The target is an HxlR family transcriptional regulator.

Target sequence: MTSSVTTYQCSVTATVDVAGGKWKPLIVHYLMDGTKRYGELRRLIGTVTQRSLTLQLRELELDGIVIREVFAEVPPRVEYTLTEFGRTLAPVLDAMKAWGDAYIERLGHPVLRESRADR

Starting binder: GMTKREALADVAGYKSADAMSFEDVHDYLIDPPDVILEAAKKSPEKERILRKARREKRRAFYGEDQ

Structure prediction before any mutation:
């Protein structure tokens, strides 16, 4: 059995490593309501590059948050789905959003809604 | 010659290369479903095309090859 390769000083750091950053919260958010194909995820996020999306999905897979499912129909269908463990991030994302909303309000700016360029 | 998109679409069972979205071409080249890998074995030429395309795609994408 190999030695552990990851050491965390604080459990918050582990959460940030797994689910933080610019794209991972959005990926997890959009997968909460069901499985998605690669192209669907890219269109929902709107501004993510193929490189970023693929790397983020692979990291989420390696961390056990997302699973890439292959359905062997013709042509094959590939979909991305939250694992049972991945779904436990929901309250974390909710808390992040609540804090972010309060922070934006503190700045005295109108609450910024999602971009109108993509639905 | 046959392009990687044409080979991939044919092996995967699409009616034509145009029926396969660019996003799916990317997703399937970087990490091909096993059913595609097995189907490619039926044509040594297509298998070679796809193996080369995957290697090039992963090298350019990950930037980790030596």
């Amino acid at each position: 059995m190999t030695s552990s390769v990851t050491t965390y000083q604080c459990s918050v750091t582990a959460t940030v490593d797994v689910a933080g950053g610019k794209w991972k919260p959005l990926i997890v958010h959009y997968l909460m309501d069901g499985t998605k194909r690669y192209g669907e995820l890219r269109r929902l996020i709107g501004t993510v590059t193929q490189r970023s999306l693929t790397l983020q999905l692979r990291e989420l897979e390696l961390d056990g948050i997302v699973i890439r499912e292959v359905f062997a129909e013709v042509p094959p269908r590939v979909e991305y789905t939250l694992t049972e463990f991945g779904r436990t991030l929901a309250p974390v994302l909710d808390a992040m959003k609540a804090w972010g909303d309060a922070y934006i309000e503190r700045l005295g700016h109108p609450v910024l809604r999602e971009s109108r360029a993509d639905r | 010659g046959m392009t990687k998109r044409e080979a991939l679409a044919d092996v995967a069972g699409y009616k034509s290369a145009d029926a396969m979205s660019f996003e799916d071409v990317h997703d399937y080249l970087i990490d091909p479903p096993d059913v595609i890998l097995e189907a490619a074995k039926k044509s040594p030429e297509k298998e070679r095309i796809l193996r080369k395309a995957r290697r090039e795609k992963r090298r350019a994408f990950y930037g980790e090859d030596q």

Every structure and binding verdict here was computed, and none was measured.

The first step was D27->E, in the binder's second helix. The aspartate sat against target Y38 and Y80, hydrogen-bonded to Y80, and held target R68 through a salt bridge and a backbone hydrogen bond. The variant was predicted to leave the binder better able to bind the target. E27 kept the tyrosine contacts but let go of R68, while binder Y28 traded target R37 and V78 for packing against P76. The longer side chain may have let the helix settle differently, though the contacts don't really explain the gain. This variant became the parent, the best design so far and the base for further swaps.

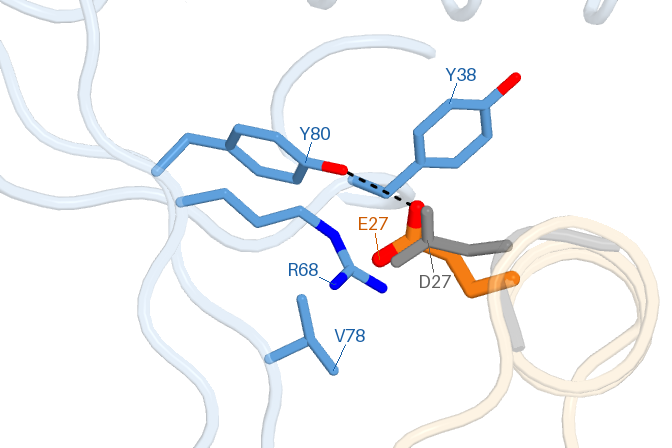
D27->E beside target Y38, R68, V78 and Y80, with the old side chain gray, the new one orange and target residues blue. These views use one predicted model apiece and draw its polar contacts as dashes; the text goes by what most predictions agree on, which may be fewer bonds.

Next came F61->V in helix 4, where the phenylalanine lay against target R51, T54 and L55 and made a backbone hydrogen bond to R51. Predicted binding rose. V61 kept all of that except the R51 packing. Elsewhere, binder H26 gained packing against target T54, binder K57 hydrogen-bonded to target Q50, and binder E27 recovered the backbone bond to target R68. The smaller side chain probably let its neighbors sit closer. The swap joined D27->E in the parent.

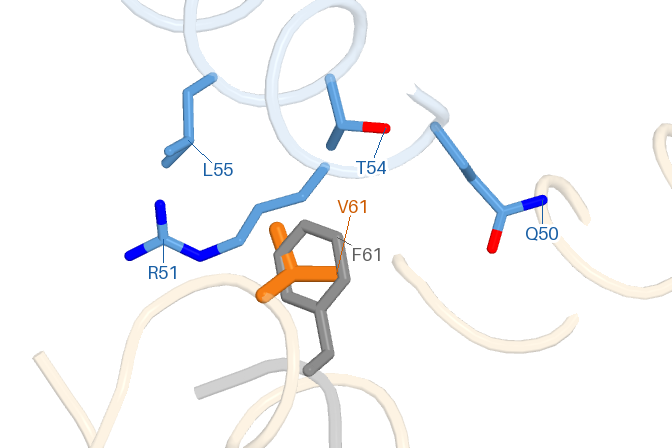
F61->V with target Q50, R51, T54 and L55.

V35->Y changed a helix 3 valine that touched target A72 and P76. Modelled binding deteriorated sharply. The tyrosine kept P76 but lost A72, and its ring was likely too bulky to sit well against this target loop.

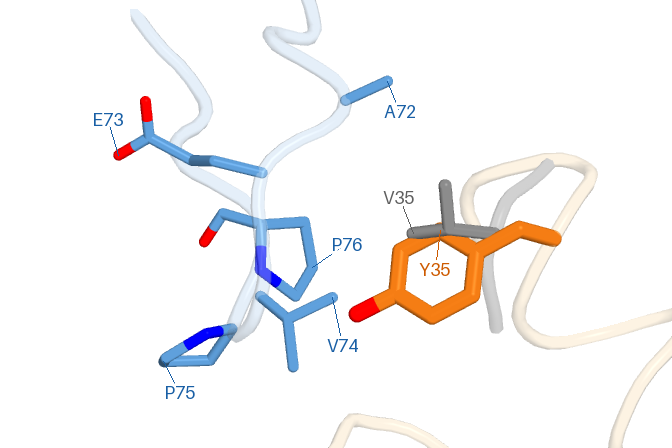
V35->Y along target residues A72 to P76.

D24->W replaced a helix 2 aspartate that formed a salt bridge with target R37. The prediction came back as strongly affinity-reducing. The variant could not be placed reliably on the target, so there were no new contacts to read. Losing the charge pair and adding a large ring could both have contributed.

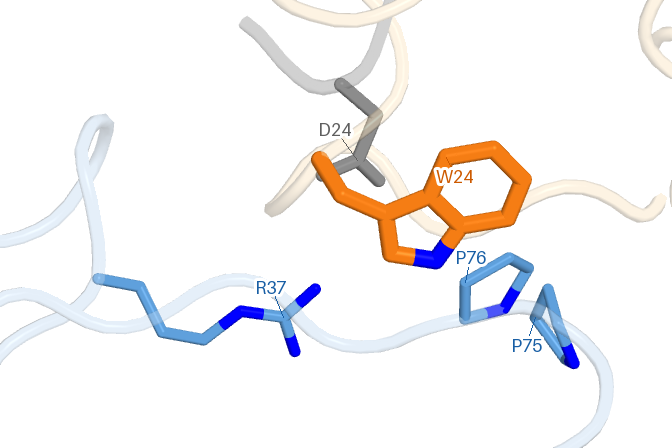
D24->W laid onto the parent's pose, near target R37, P75 and P76.

V35->I added one carbon to the valine resting on target A72 and P76. It made predicted binding little different. I35 touched only P76, and binder H26 lost its packing against target T54. Since isoleucine gave up A72 at no evident cost, the tyrosine's trouble was more likely its size than that missing contact. The parent kept valine.

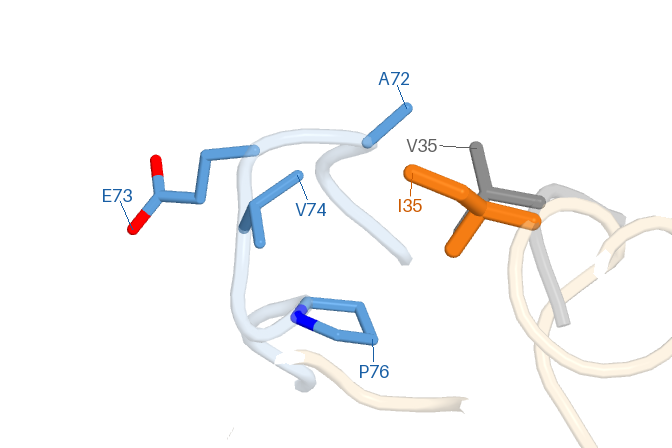
V35->I with target A72, E73, V74 and P76.

Next door, I36->M changed another helix 3 residue leaning on target P76. The variant was expected to leave the binder about as able to bind as before. Methionine still reached P76, though packing was lost between binder H26 and target T54 and between binder V35 and target A72. Either hydrophobic side chain seemed able to cover the proline, and the parent stayed as it was.

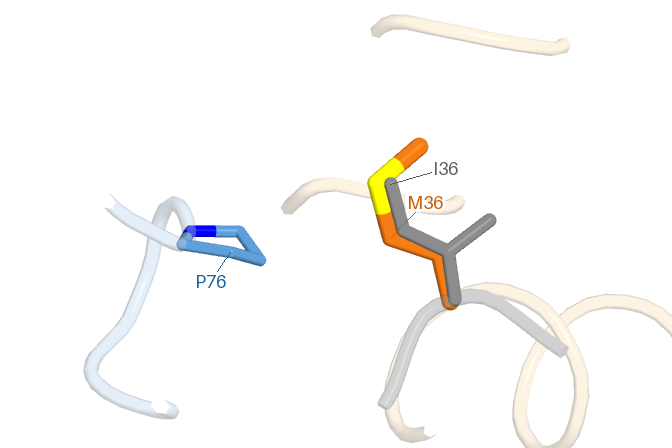
I36->M beside target P76.

Y62->D put an acid in helix 4, where the tyrosine had rested against target L55. Computed binding dropped steeply. D62 and binder D65 both formed salt bridges with target R51, but the tyrosine's L55 contact was gone, binder H26 and V61 no longer packed against target T54, and binder E27 lost its backbone bond to target R68. The new charge pairs apparently could not pay for the disturbed packing.

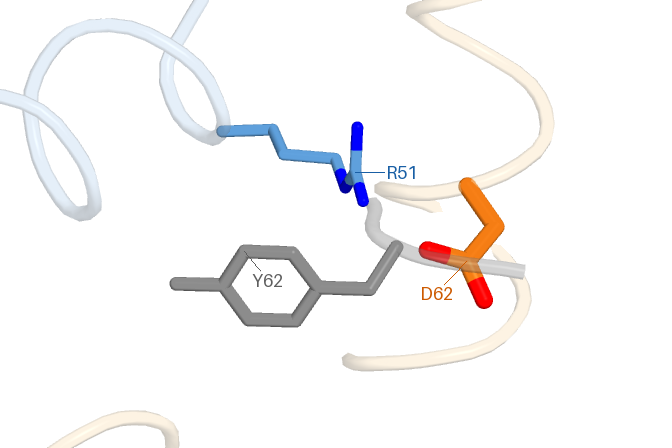
Y62->D near target R51, with the parent laid onto the variant's pose.

Y28->I replaced a helix 2 tyrosine that lay against target P76 and hydrogen-bonded to its backbone. Predicted binding deteriorated badly. I28 had no lasting contact with the target, binder H26 lost its hydrogen bond to target Q50, and binder V35 came off target A72. Isoleucine has no hydroxyl and was probably too short to reach the loop.

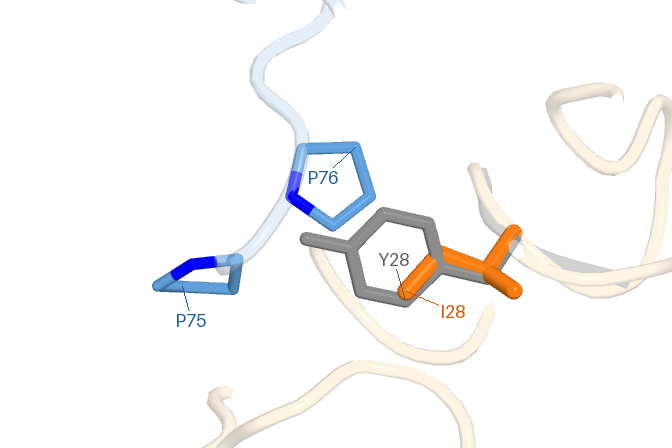
Y28->I with target P75 and P76.

A12->L enlarged a helix 1 alanine that only grazed target V74, P75 and P76. The computed verdict was heavily affinity-reducing. Leucine did pack against P76, and binder V61 against target R51, but binder D31 lost its salt bridge and packing with target R68, and binder H26 its packing with target T54. The extra bulk may have levered the binder away from more useful contacts.

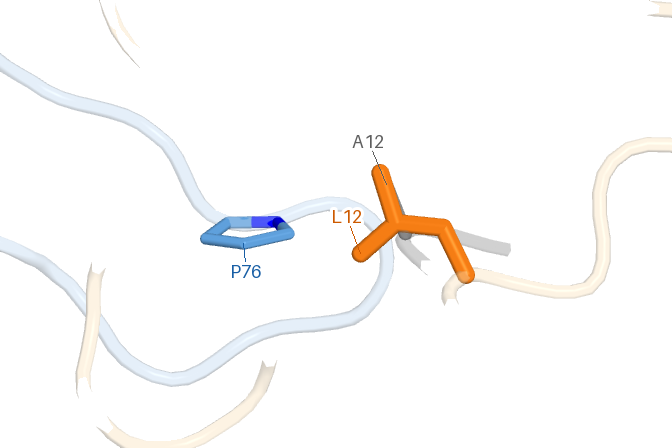
A12->L beside target P76.

E23->Q removed the charge from a helix 2 glutamate that touched target Y38 and G39 and paired with target R42. It made essentially no difference to modelled binding. Glutamine kept the packing and lost the salt bridge, suggesting that the bridge, as glutamate made it, was worth little. The swap was not carried forward.

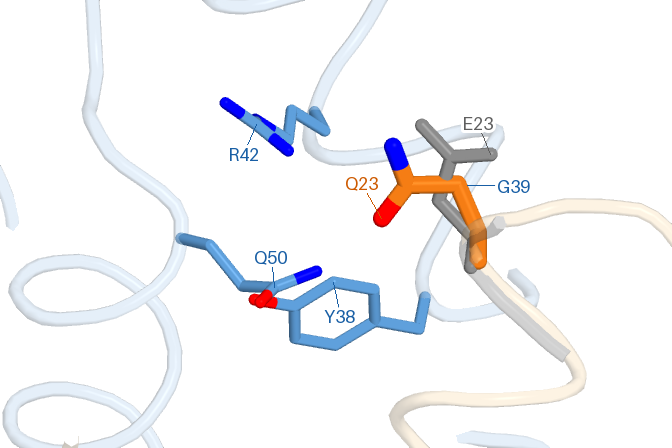
E23->Q with target Y38, G39, R42 and Q50.

D31->P altered the loop after helix 2, where the aspartate engaged target R68 through packing, a salt bridge and a backbone hydrogen bond. The variant was predicted to leave the binder far less able to bind. No dependable model of the complex emerged. Proline has neither a charge nor a backbone NH, so it plausibly undid the hold on R68 while also constraining the loop.

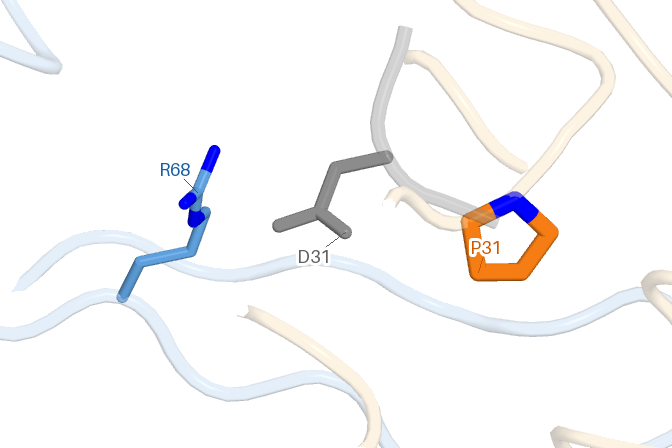
D31->P beside target R68.

P32->Y changed the adjacent loop proline, which had no consistent contact with the target. Predicted binding fell a long way. The binder's placement was again uncertain, so contacts offer no explanation. The proline's rigidity may have helped hold binder D31 and P33 in position.

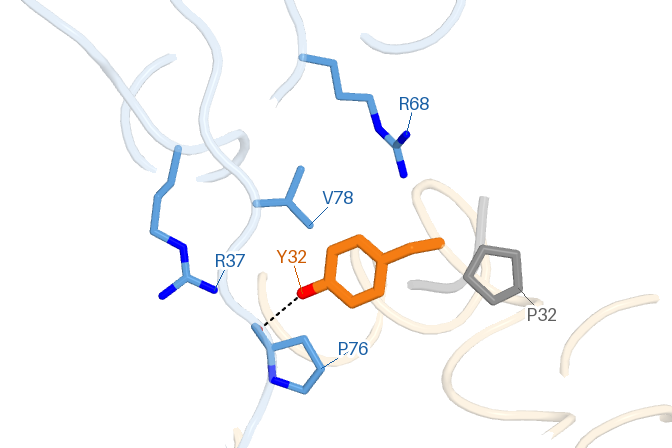
P32->Y with target R37, R68, P76 and V78.

Y14->E swapped out a tyrosine, in the loop after helix 1, that lay on target P75. Modelled binding deteriorated greatly. Glutamate still touched P75, but binder H26 and V35 lost their packing against target T54 and A72, respectively, and binder R58 came close to the like-charged target R58. Aromatic rings stack well on proline, and a carboxylate was probably a poor substitute.

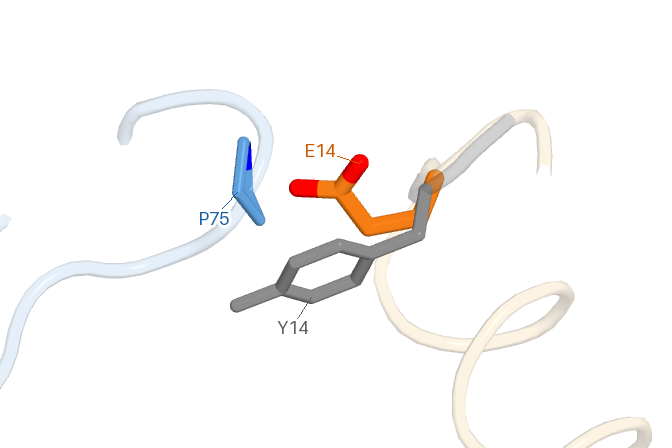
Y14->E beside target P75.

G13->E added a side chain in the same loop, where glycine just brushed target V74. The swap was predicted to be severely affinity-reducing. No trustworthy bound arrangement was found. The loop may need backbone angles that glycine adopts easily, or there may have been no room for glutamate.

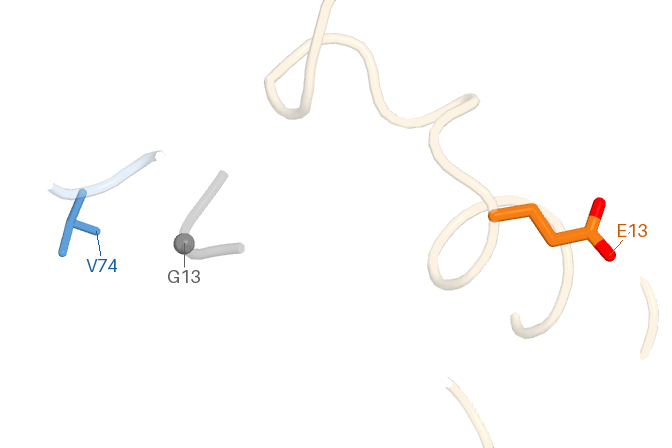
G13->E laid onto the parent's pose, near target V74.

H26->I replaced a helix 2 histidine that nestled among target Y38, Q50 and T54 and hydrogen-bonded to the latter two. It made computed binding much weaker. Isoleucine still touched Y38 and Q50 but made neither hydrogen bond, and binder V61 slipped off target L55. Hydrophobic packing alone seemed a poor match for this polar spot.

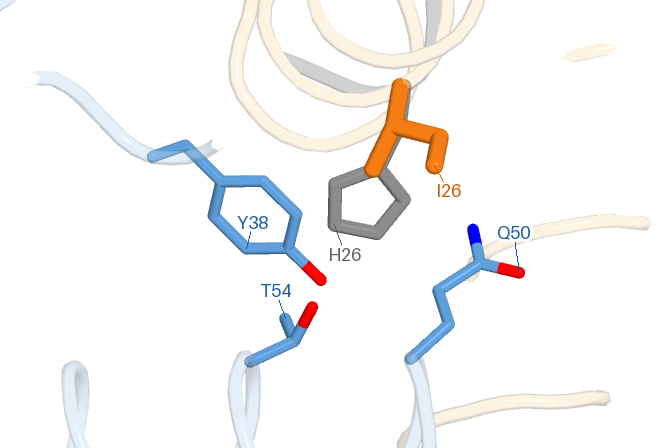
H26->I with target Y38, Q50 and T54.

H26->T put a small polar residue in place of the same histidine, with its contacts to target Y38, Q50 and T54. The variant was expected to leave the binder much less able to bind. Threonine touched and hydrogen-bonded to Q50 only. Taken with the isoleucine result, this suggests the position needs both polarity and enough reach to span Q50 and T54.

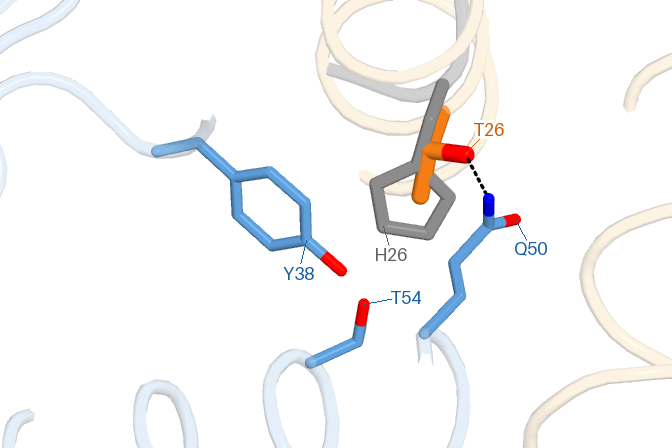
H26->T with target Y38, Q50 and T54.

E23->D shortened the glutamate that lay against target Y38 and G39 and formed a salt bridge with R42. Predicted binding rose. Aspartate kept those contacts and added packing against R42 and a hydrogen bond to target Q50. Binder D31 also paired with target R58, and binder V61 packed against target R51, although binder H26 lost its packing with target T54 and binder E27 its backbone bond to target R68. Since glutamine had matched glutamate, the gain likely came from where the shorter side chain placed its carboxylate. This became the parent.

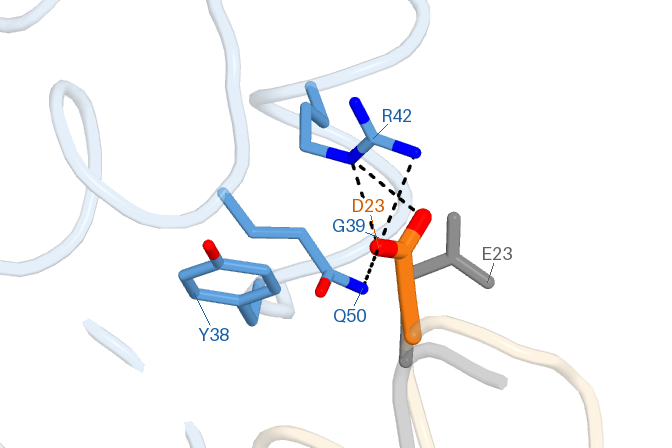
E23->D with target Y38, G39, R42 and Q50.

Y28->V revisited the binder tyrosine that covered target P76 and bonded to its backbone. Modelled binding deteriorated. Like isoleucine, valine made no stable contact with the target, again pointing to a need for tyrosine's reach, its hydroxyl or both.

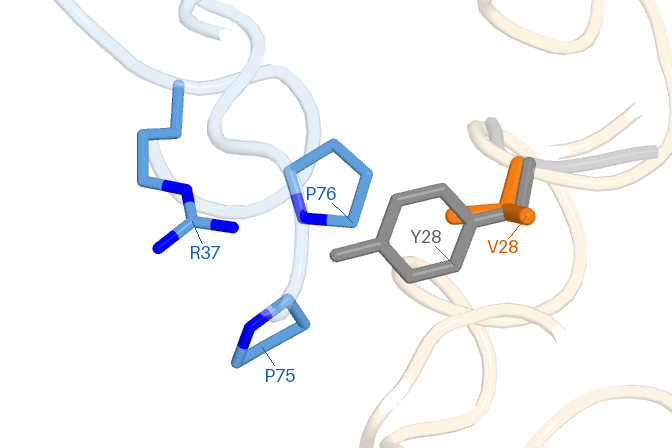
Y28->V with target R37, P75 and P76.

D23->L put a similarly shaped hydrophobe in place of the aspartate that touched target Y38, G39, R42 and Q50. The prediction was strongly affinity-reducing. Leucine packed against the same residues, but the R42 salt bridge and Q50 hydrogen bond disappeared, as did the bridge from binder D31 to target R58. It probably covered polar groups without giving them a partner.

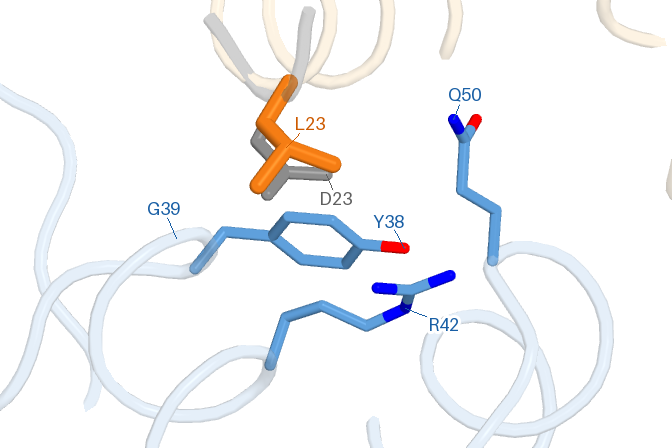
D23->L with target Y38, G39, R42 and Q50.

The best design overall was E23->D/D27->E/F61->V. It was predicted to bind far better than the start, with a confidently modelled interface.

Final binder: GMTKREALADVAGYKSADAMSFDDVHEYLIDPPDVILEAAKKSPEKERILRKARREKRRAVYGEDQ

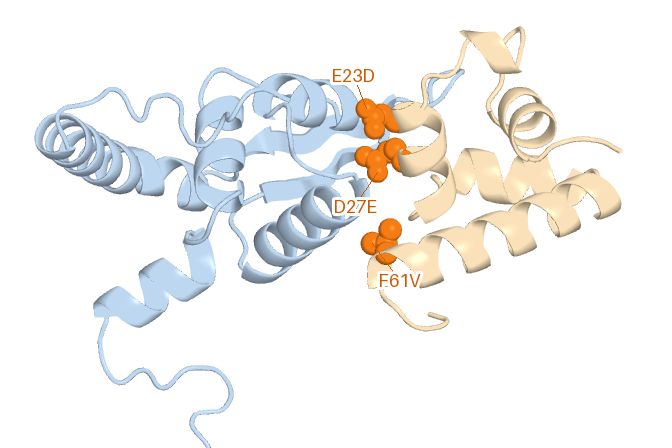
The final complex, with the target pale blue, the binder pale orange and the side chains of E23->D/D27->E/F61->V as orange spheres.

If you are designing against this target, the predictions favor a polar helix 2 at the center of the interface. That means a short acid at binder position 23 for target R42 and Q50, an acid at 24 for target R37, and histidine at 26 to hydrogen-bond with target Y38, Q50 and T54. At 27 they favor glutamate, which in the final model lay against target Y38, V78 and Y80 and paired with R68. Just beyond the helix, they favor aspartate at 31 for target R58 and R68.

Around target P75 and P76, the preference is for binder tyrosines at 14 and 28 and moderate hydrophobes nearby: valine or isoleucine at 35, and isoleucine or methionine at 36. Near target T54 and L55, it is for valine over phenylalanine at binder position 61, with tyrosine kept at 62.

The predictions argue against adding bulk at binder A12 or G13, placing a large ring at 24 or 35, disturbing the D31 and P32 loop, or shortening H26 or Y28. They also disfavor hydrophobes at 23 and 26 and acids at 14 and 62, even where the swap makes new contacts of its own.